Scientist: Which surface does this nanobody cover on its target, a DUF3297 family protein from Roseateles?

Colleague: Its CDR3 lies along a strand edge and a hydrophobic patch, while CDR2 and part of the framework meet a loop rich in basic residues. All structures and changes in binding here come from computation, not measurement.

Scientist: I number each chain sequentially, without an antibody scheme.

The target is: MSDTAAKPELPDHLSVDPRSPHYNAAVVEFDIGIRFNDKERFDVEEYCLSEGWIKVPVGRKVDRQGRPLTIKLKGKVEAFYK

The starting nanobody is: QVQLQESGGGLVQAGGSLRLSCAASGSTGEFGYMGWYRQAPGKQREFVAISYGGVTSYAGSVKGRFTISRDNAKNTVYLQMNSLEPEDTAVYYCNVMRTLKLYWGQGTQVTVSA

Predicted complex (target, then binder):
Amino acid sequence: MSDTAAKPELPDHLSVDPRSPHYNAAVVEFDIGIRFNDKERFDVEEYCLSEGWIKVPVGRKVDRQGRPLTIKLKGKVEAFYK
Amino acid sequence: QVQLQESGGGLVQAGGSLRLSCAASGSTGEFGYMGWYRQAPGKQREFVAISYGGVTSYAGSVKGRFTISRDNAKNTVYLQMNSLEPEDTAVYYCNVMRTLKLYWGQGTQVTVSA
Repeated sequence: MSDTAAKPELPDHLSVDPRSPHYNAAVVEFDIGIRFNDKERFDVEEYCLSEGWIKVPVGRKVDRQGRPLTIKLKGKVEAFYK
Repeated sequence: QVQLQESGGGLVQAGGSLRLSCAASGSTGEFGYMGWYRQAPGKQREFVAISYGGVTSYAGSVKGRFTISRDNAKNTVYLQMNSLEPEDTAVYYCNVMRTLKLYWGQGTQVTVSA
């Protein structure tokens, strides 16, 4: 059957940033997929299912700390374990 | 479980060139972005270049001299560094993001002598 702990239920709101209140170490140790408007994206840094948005990097801008800036995209969001 | 392996650092004279490579292994599938950062002694880590969705962006100090590229078949990102200057001396770090996970390489030293 299972050889270790079962995967936790995916949260409504999850962030890649360990300093965020929405970070969840137990969840992010697994590979997670996100579909946005029925298309899988690979650049999601944060999502919220109930509010229907994802945050993705803009790609050509960084903050003063060298981290890619993100933008919020509103739409249909699905999260799943791969 | 993504593992990053950087290579291509070393010692070079001012005006010279180096090509850094960073291969991602241990995972199949697409990455969100791949990029390069650097940290000089006594300074904070700073952005160098990023490749995301066919778009590239560069720090102003390296624009025109450095070129980022990626080979998606090999899950590898490159940094071609031309016209190197002593102020480019730093540890260069590969950074990749796959959905809700960030991965950092161990860094490769680049030293540019006058």

What does G32D do? This CDR1 glycine forms a backbone-to-backbone hydrogen bond with the target's F42.

Colleague: Computed binding goes down, and the variant has no reliable placement, so we keep the starting design. Aspartate may crowd the site or bring an unwelcome negative charge near the target's D43.

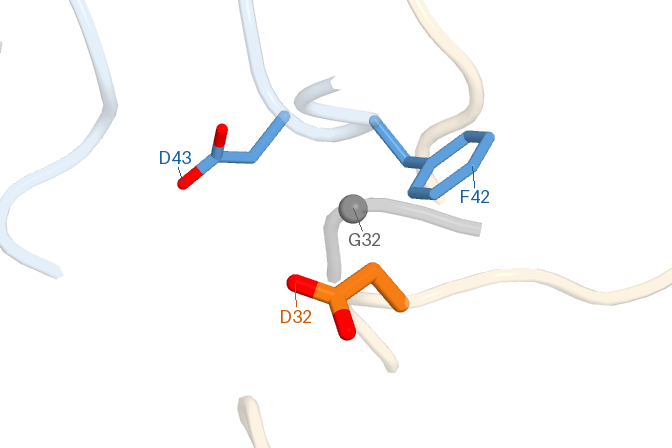
G32D beside target F42 and D43, with the old side chain gray, the new one orange and target residues blue. In every panel, a dashed line is a polar contact in that particular model; the description keeps to bonds found in a majority of the models.

Scientist: And Y33F/L102F? Y33 in CDR1 rests on the target's P57 and P68, and L102 in CDR3 on its V16.

Colleague: Predicted binding is unchanged, and neither replacement is kept. F33 touches both prolines, suggesting that the hydroxyl adds little. F102 retains V16 and reaches the target's E45, with no evident benefit.

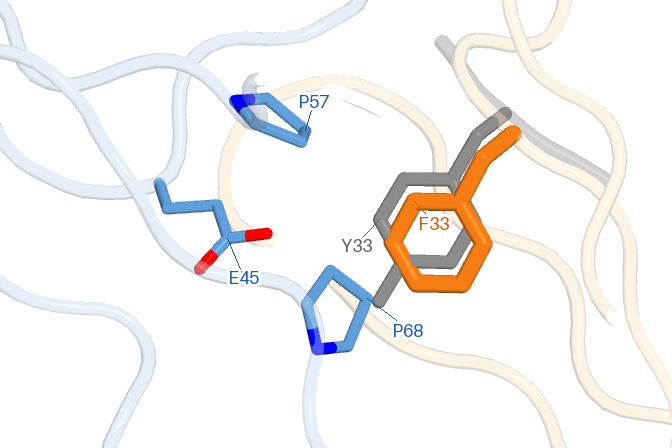
Y33F with target E45, P57 and P68.

Scientist: In F31R/R98M, the CDR1 phenylalanine only grazes target F42. R98 in CDR3 forms a salt bridge with target D31 but also sits near the positive K82.

Colleague: The modelled interaction gets weaker, with no dependable pose. Losing the salt bridge could be responsible, but so could the new arginine; the pair doesn't separate them.

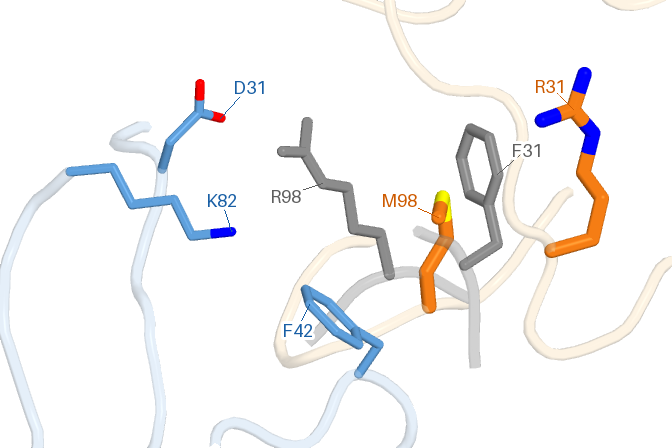
F31R/R98M with target D31, F42 and K82.

Scientist: What about T99V/L102F? T99 in CDR3 touches target I34 and F42 and hydrogen-bonds to the backbone of R41 and F42. L102 lies against V16.

Colleague: The predicted effect is neutral, so the starting design stays. V99 loses those hydrogen bonds but nestles against target I32, I34 and F42. F102 touches V16 and R67, and the binder's L100 also reaches V16. Extra packing may offset the lost polar contacts.

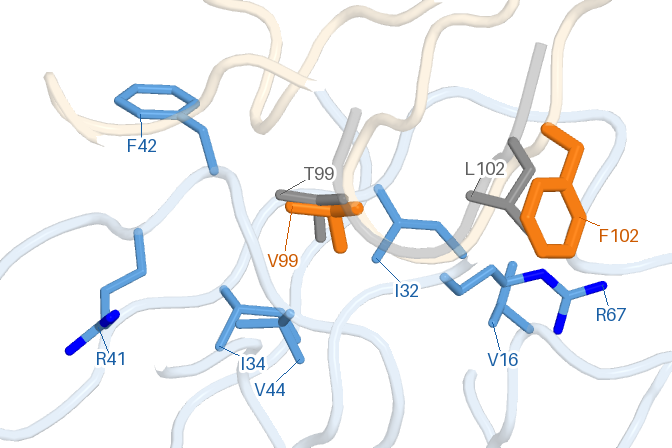
T99V/L102F among target V16, I32, I34, F42 and R67.

Scientist: E30Q/G32M alters two CDR1 residues that meet target F42, E30 by packing and G32 through its backbone. How does it fare?

Colleague: It is expected to hurt, and the model finds no convincing arrangement. Methionine may be too bulky at position 32, though the glutamine could contribute.

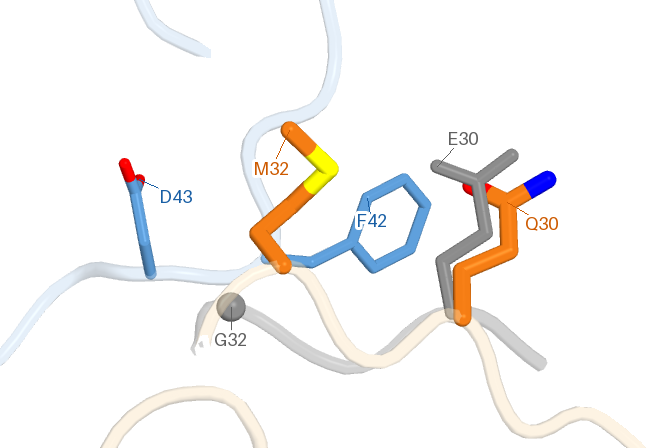
E30Q/G32M near target F42 and D43.

Scientist: Consider E30W/L100S. E30 leans on target F42. L100 in CDR3 sits among L14, S15, I32, I34, E45 and Y47, and its backbone pairs with that of V44.

Colleague: Predicted binding is reduced, and the pose becomes uncertain. Small, polar serine would probably leave that largely hydrophobic pocket underfilled, although I can't exclude an effect of the tryptophan.

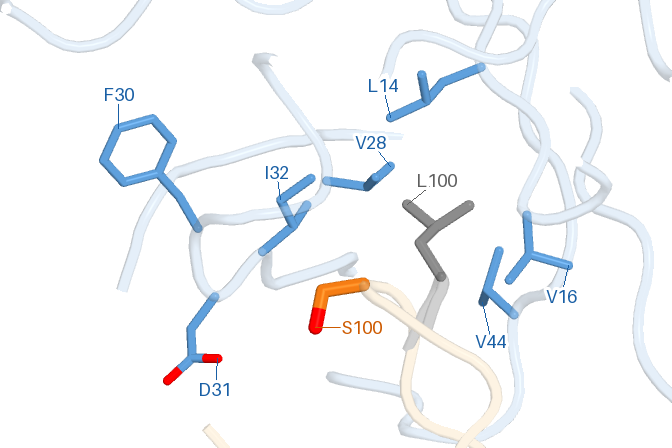
L100S overlaid on the earlier design's pose, with target L14, V16, I32 and V44.

Scientist: What happens with L102E, where the leucine touches only target V16?

Colleague: Computed binding goes up, making this variant the current lead. E102 forms a salt bridge with target R67. In CDR2, Y52 gains a hydrogen bond to the backbone of target P57, and V55 meets R60. Charge pairing likely offers something here that leucine and phenylalanine cannot.

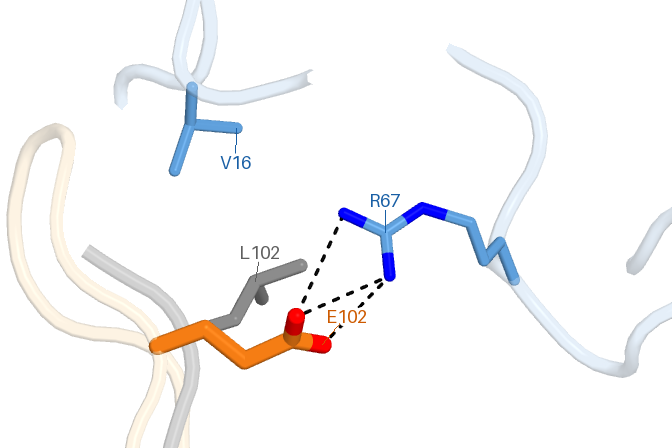
L102E with target V16 and R67.

Scientist: On that lead, Y33 touches target P68 and V55 touches R60. What does Y33R/V55Y give?

Colleague: The modelled interaction gets stronger, and both replacements join the current lead. R33 keeps P68 and forms a salt bridge with target E45, despite the nearby positive R67. Y55 spreads across G59 and R60. The framework's Y37 shifts its hydrogen bond from the backbone of target G66 to that of Q65. Either the charge pair or the broader packing could explain the gain.

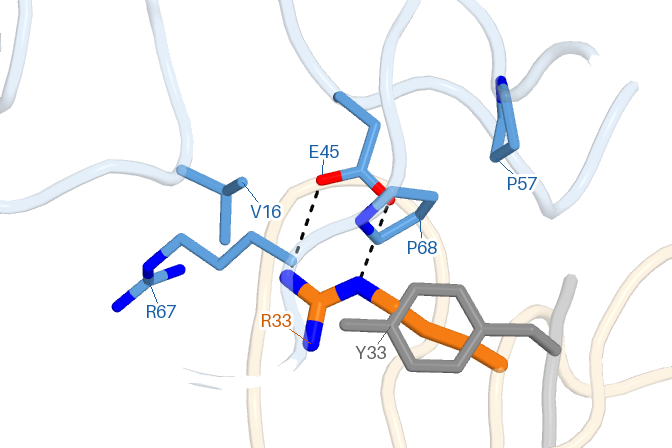
Y33R with target E45, P57, R67 and P68.

Scientist: Then R33K/K101S? R33 has those contacts with E45 and P68, while K101 in CDR3 touches target V28 and hydrogen-bonds to the backbone of E29.

Colleague: The predicted effect is strongly negative, with no trustworthy pose. Lysine lacks arginine's broad charged head, and serine may be too short to reach V28 and E29. Either could matter, and neither is kept.

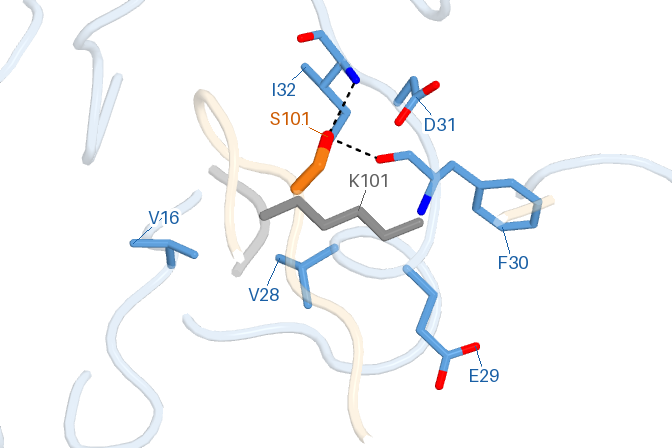
K101S with target V28, E29 and D31.

Scientist: How about E30V alone? The glutamate rests against target F42.

Colleague: Computed binding holds steady, so the current lead keeps E30. Valine touches the same ring, which suggests that this contact needs no negative charge.

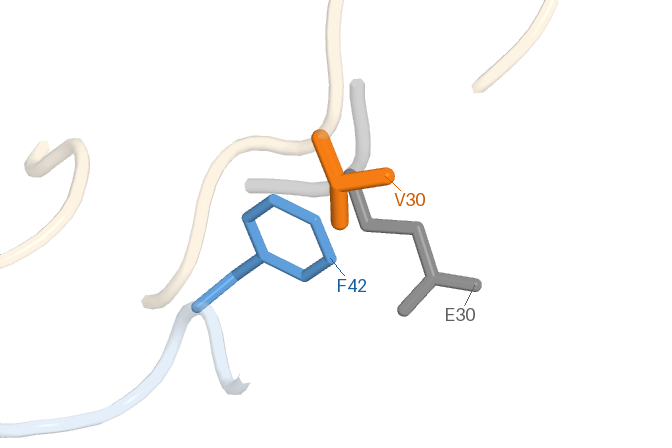
E30V beside target F42.

Scientist: And T99I? The threonine now contacts target G33 and I34 and hydrogen-bonds to the backbone of R41 and F42.

Colleague: That replacement is expected to hurt. I99 touches I32, G33 and F42 but loses both hydrogen bonds, and the binder's Y52, K101 and Y103 lose hydrogen bonds too. The earlier valine variant gave up the threonine's bonds without a net cost, so isoleucine's extra bulk may be displacing the loop.

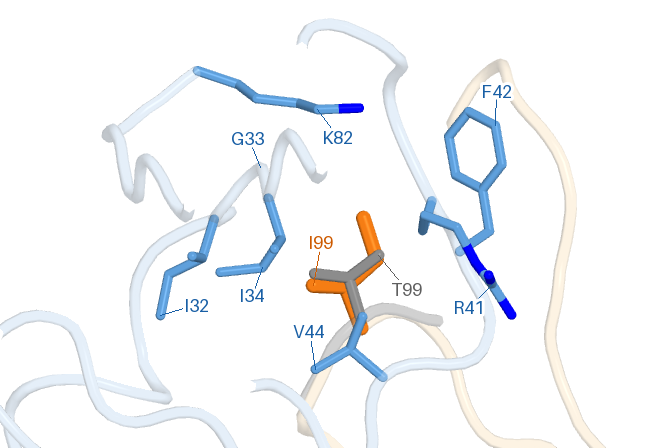
T99I among target I32, G33, I34, R41 and F42.

Scientist: Y103 in CDR3 hydrogen-bonds to target D31. What does Y103H do?

Colleague: The modelled interaction stays about the same, and the current lead stands. H103 makes no lasting contact, and the binder's Y52 loses a hydrogen bond to the backbone of target R60. Neither bond seems essential.

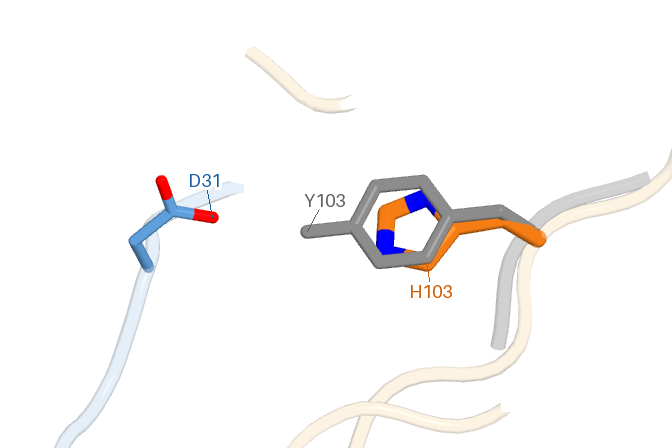
Y103H near target D31.

Scientist: Take G32D/L100F. G32 now only brushes target F42 and D43. L100 packs among L14, S15, V16, I34, E45 and Y47, its backbone paired with V44.

Colleague: Computed binding goes down sharply. F100 touches more of the pocket but loses the backbone pairing, perhaps because the ring is too large. D32 presses against F42 and the like-charged D43. Since G32D alone already reduces predicted binding, the phenylalanine's share is unclear.

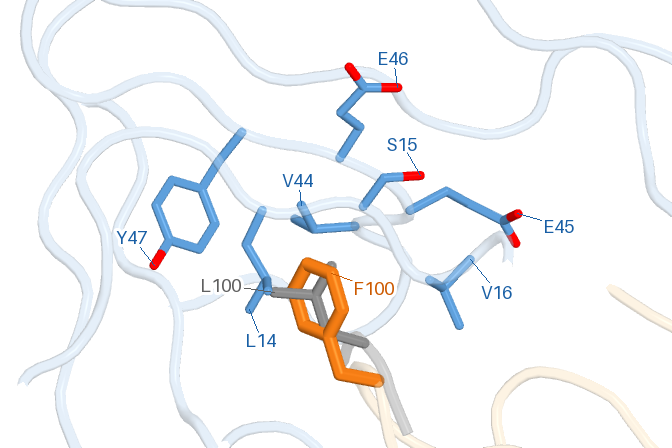
L100F with target L14, S15, V16, V44, E45 and Y47.

Scientist: What about G32A, at that same glycine skimming F42 and D43?

Colleague: The predicted effect is strongly positive, and A32 enters the current lead. Its methyl group packs against target D43. The binder's Y52 gains contact with R60 and a hydrogen bond to the backbone of K61, and E102 reaches V16, while E30, M97 and T99 each give up a contact. Alanine may fill a small gap and steady CDR1, without aspartate's charge or methionine's bulk.

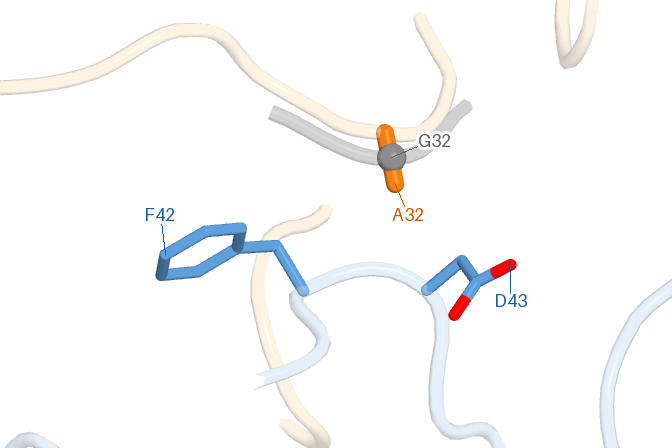
G32A beside target F42 and D43.

Scientist: And R33K by itself? The arginine pairs with target E45 and touches P68, close to R67.

Colleague: Predicted binding is greatly reduced, so R33 stays. Lysine keeps both the salt bridge and the P68 contact, so the local contacts don't explain the drop. The binder's Y52, however, loses its hold on target R60 and K61. Arginine's shape may help position the neighbouring CDR2.

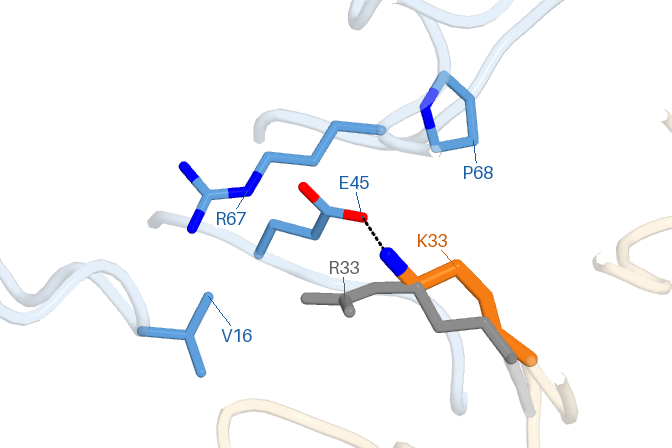
R33K with target V16, E45, R67 and P68.

Scientist: What does Y52F do? The tyrosine lies against target P57, G59, R60, V62 and P68 and hydrogen-bonds to the backbone of G59, R60 and K61.

Colleague: Predicted binding is essentially unchanged, and the current lead keeps Y52. Phenylalanine loses the hydrogen bonds but still packs on P57, R60, V62 and P68. The ring probably matters more than the hydroxyl.

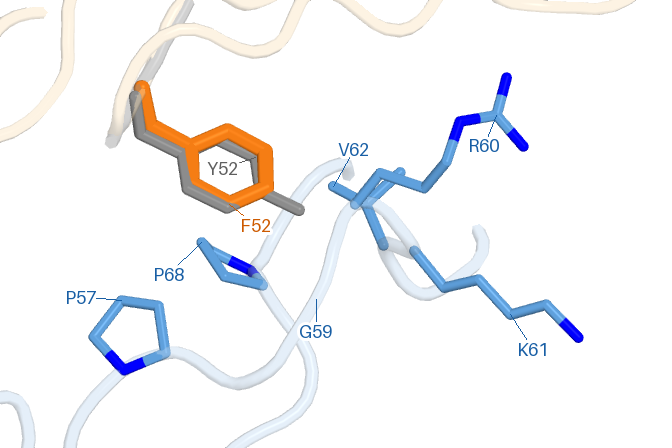
Y52F with target P57, G59, R60, K61, V62 and P68.

Scientist: Which design comes out best overall?

Colleague: The one carrying G32A/Y33R/V55Y/L102E. Its predicted binding is greatly improved over the start, and its interface is modelled with confidence.

Its sequence is: QVQLQESGGGLVQAGGSLRLSCAASGSTGEFARMGWYRQAPGKQREFVAISYGGYTSYAGSVKGRFTISRDNAKNTVYLQMNSLEPEDTAVYYCNVMRTLKEYWGQGTQVTVSA

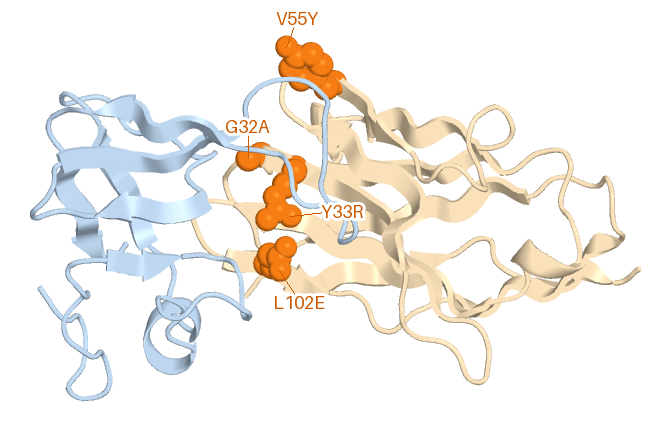
The whole final complex, with the target pale blue, the binder pale orange and side chains that differ from the start as orange spheres.

Scientist: So what does this target want from a binder?

Colleague: The predictions favor a CDR3 whose T99 and L100 pair backbones with target F42 and V44, with the leucine filling the pocket around L14, V16, I34 and Y47. They favor alanine at binder position 32, arginine at 33 facing target E45, and glutamate at 102 facing R67. Aromatic rings at 52 and 55 suit the target's stretch from P57 to P68, although Y55 is only seen arriving together with R33. Binder positions 30 and 103 look more forgiving.

The replacements to avoid, on these predictions, are aspartate at 32, lysine at 33 and isoleucine at 99. Methionine at 32, serine or phenylalanine at 100, arginine at 31, and removing R98 or K101 are also suspect, but that evidence comes only from paired replacements.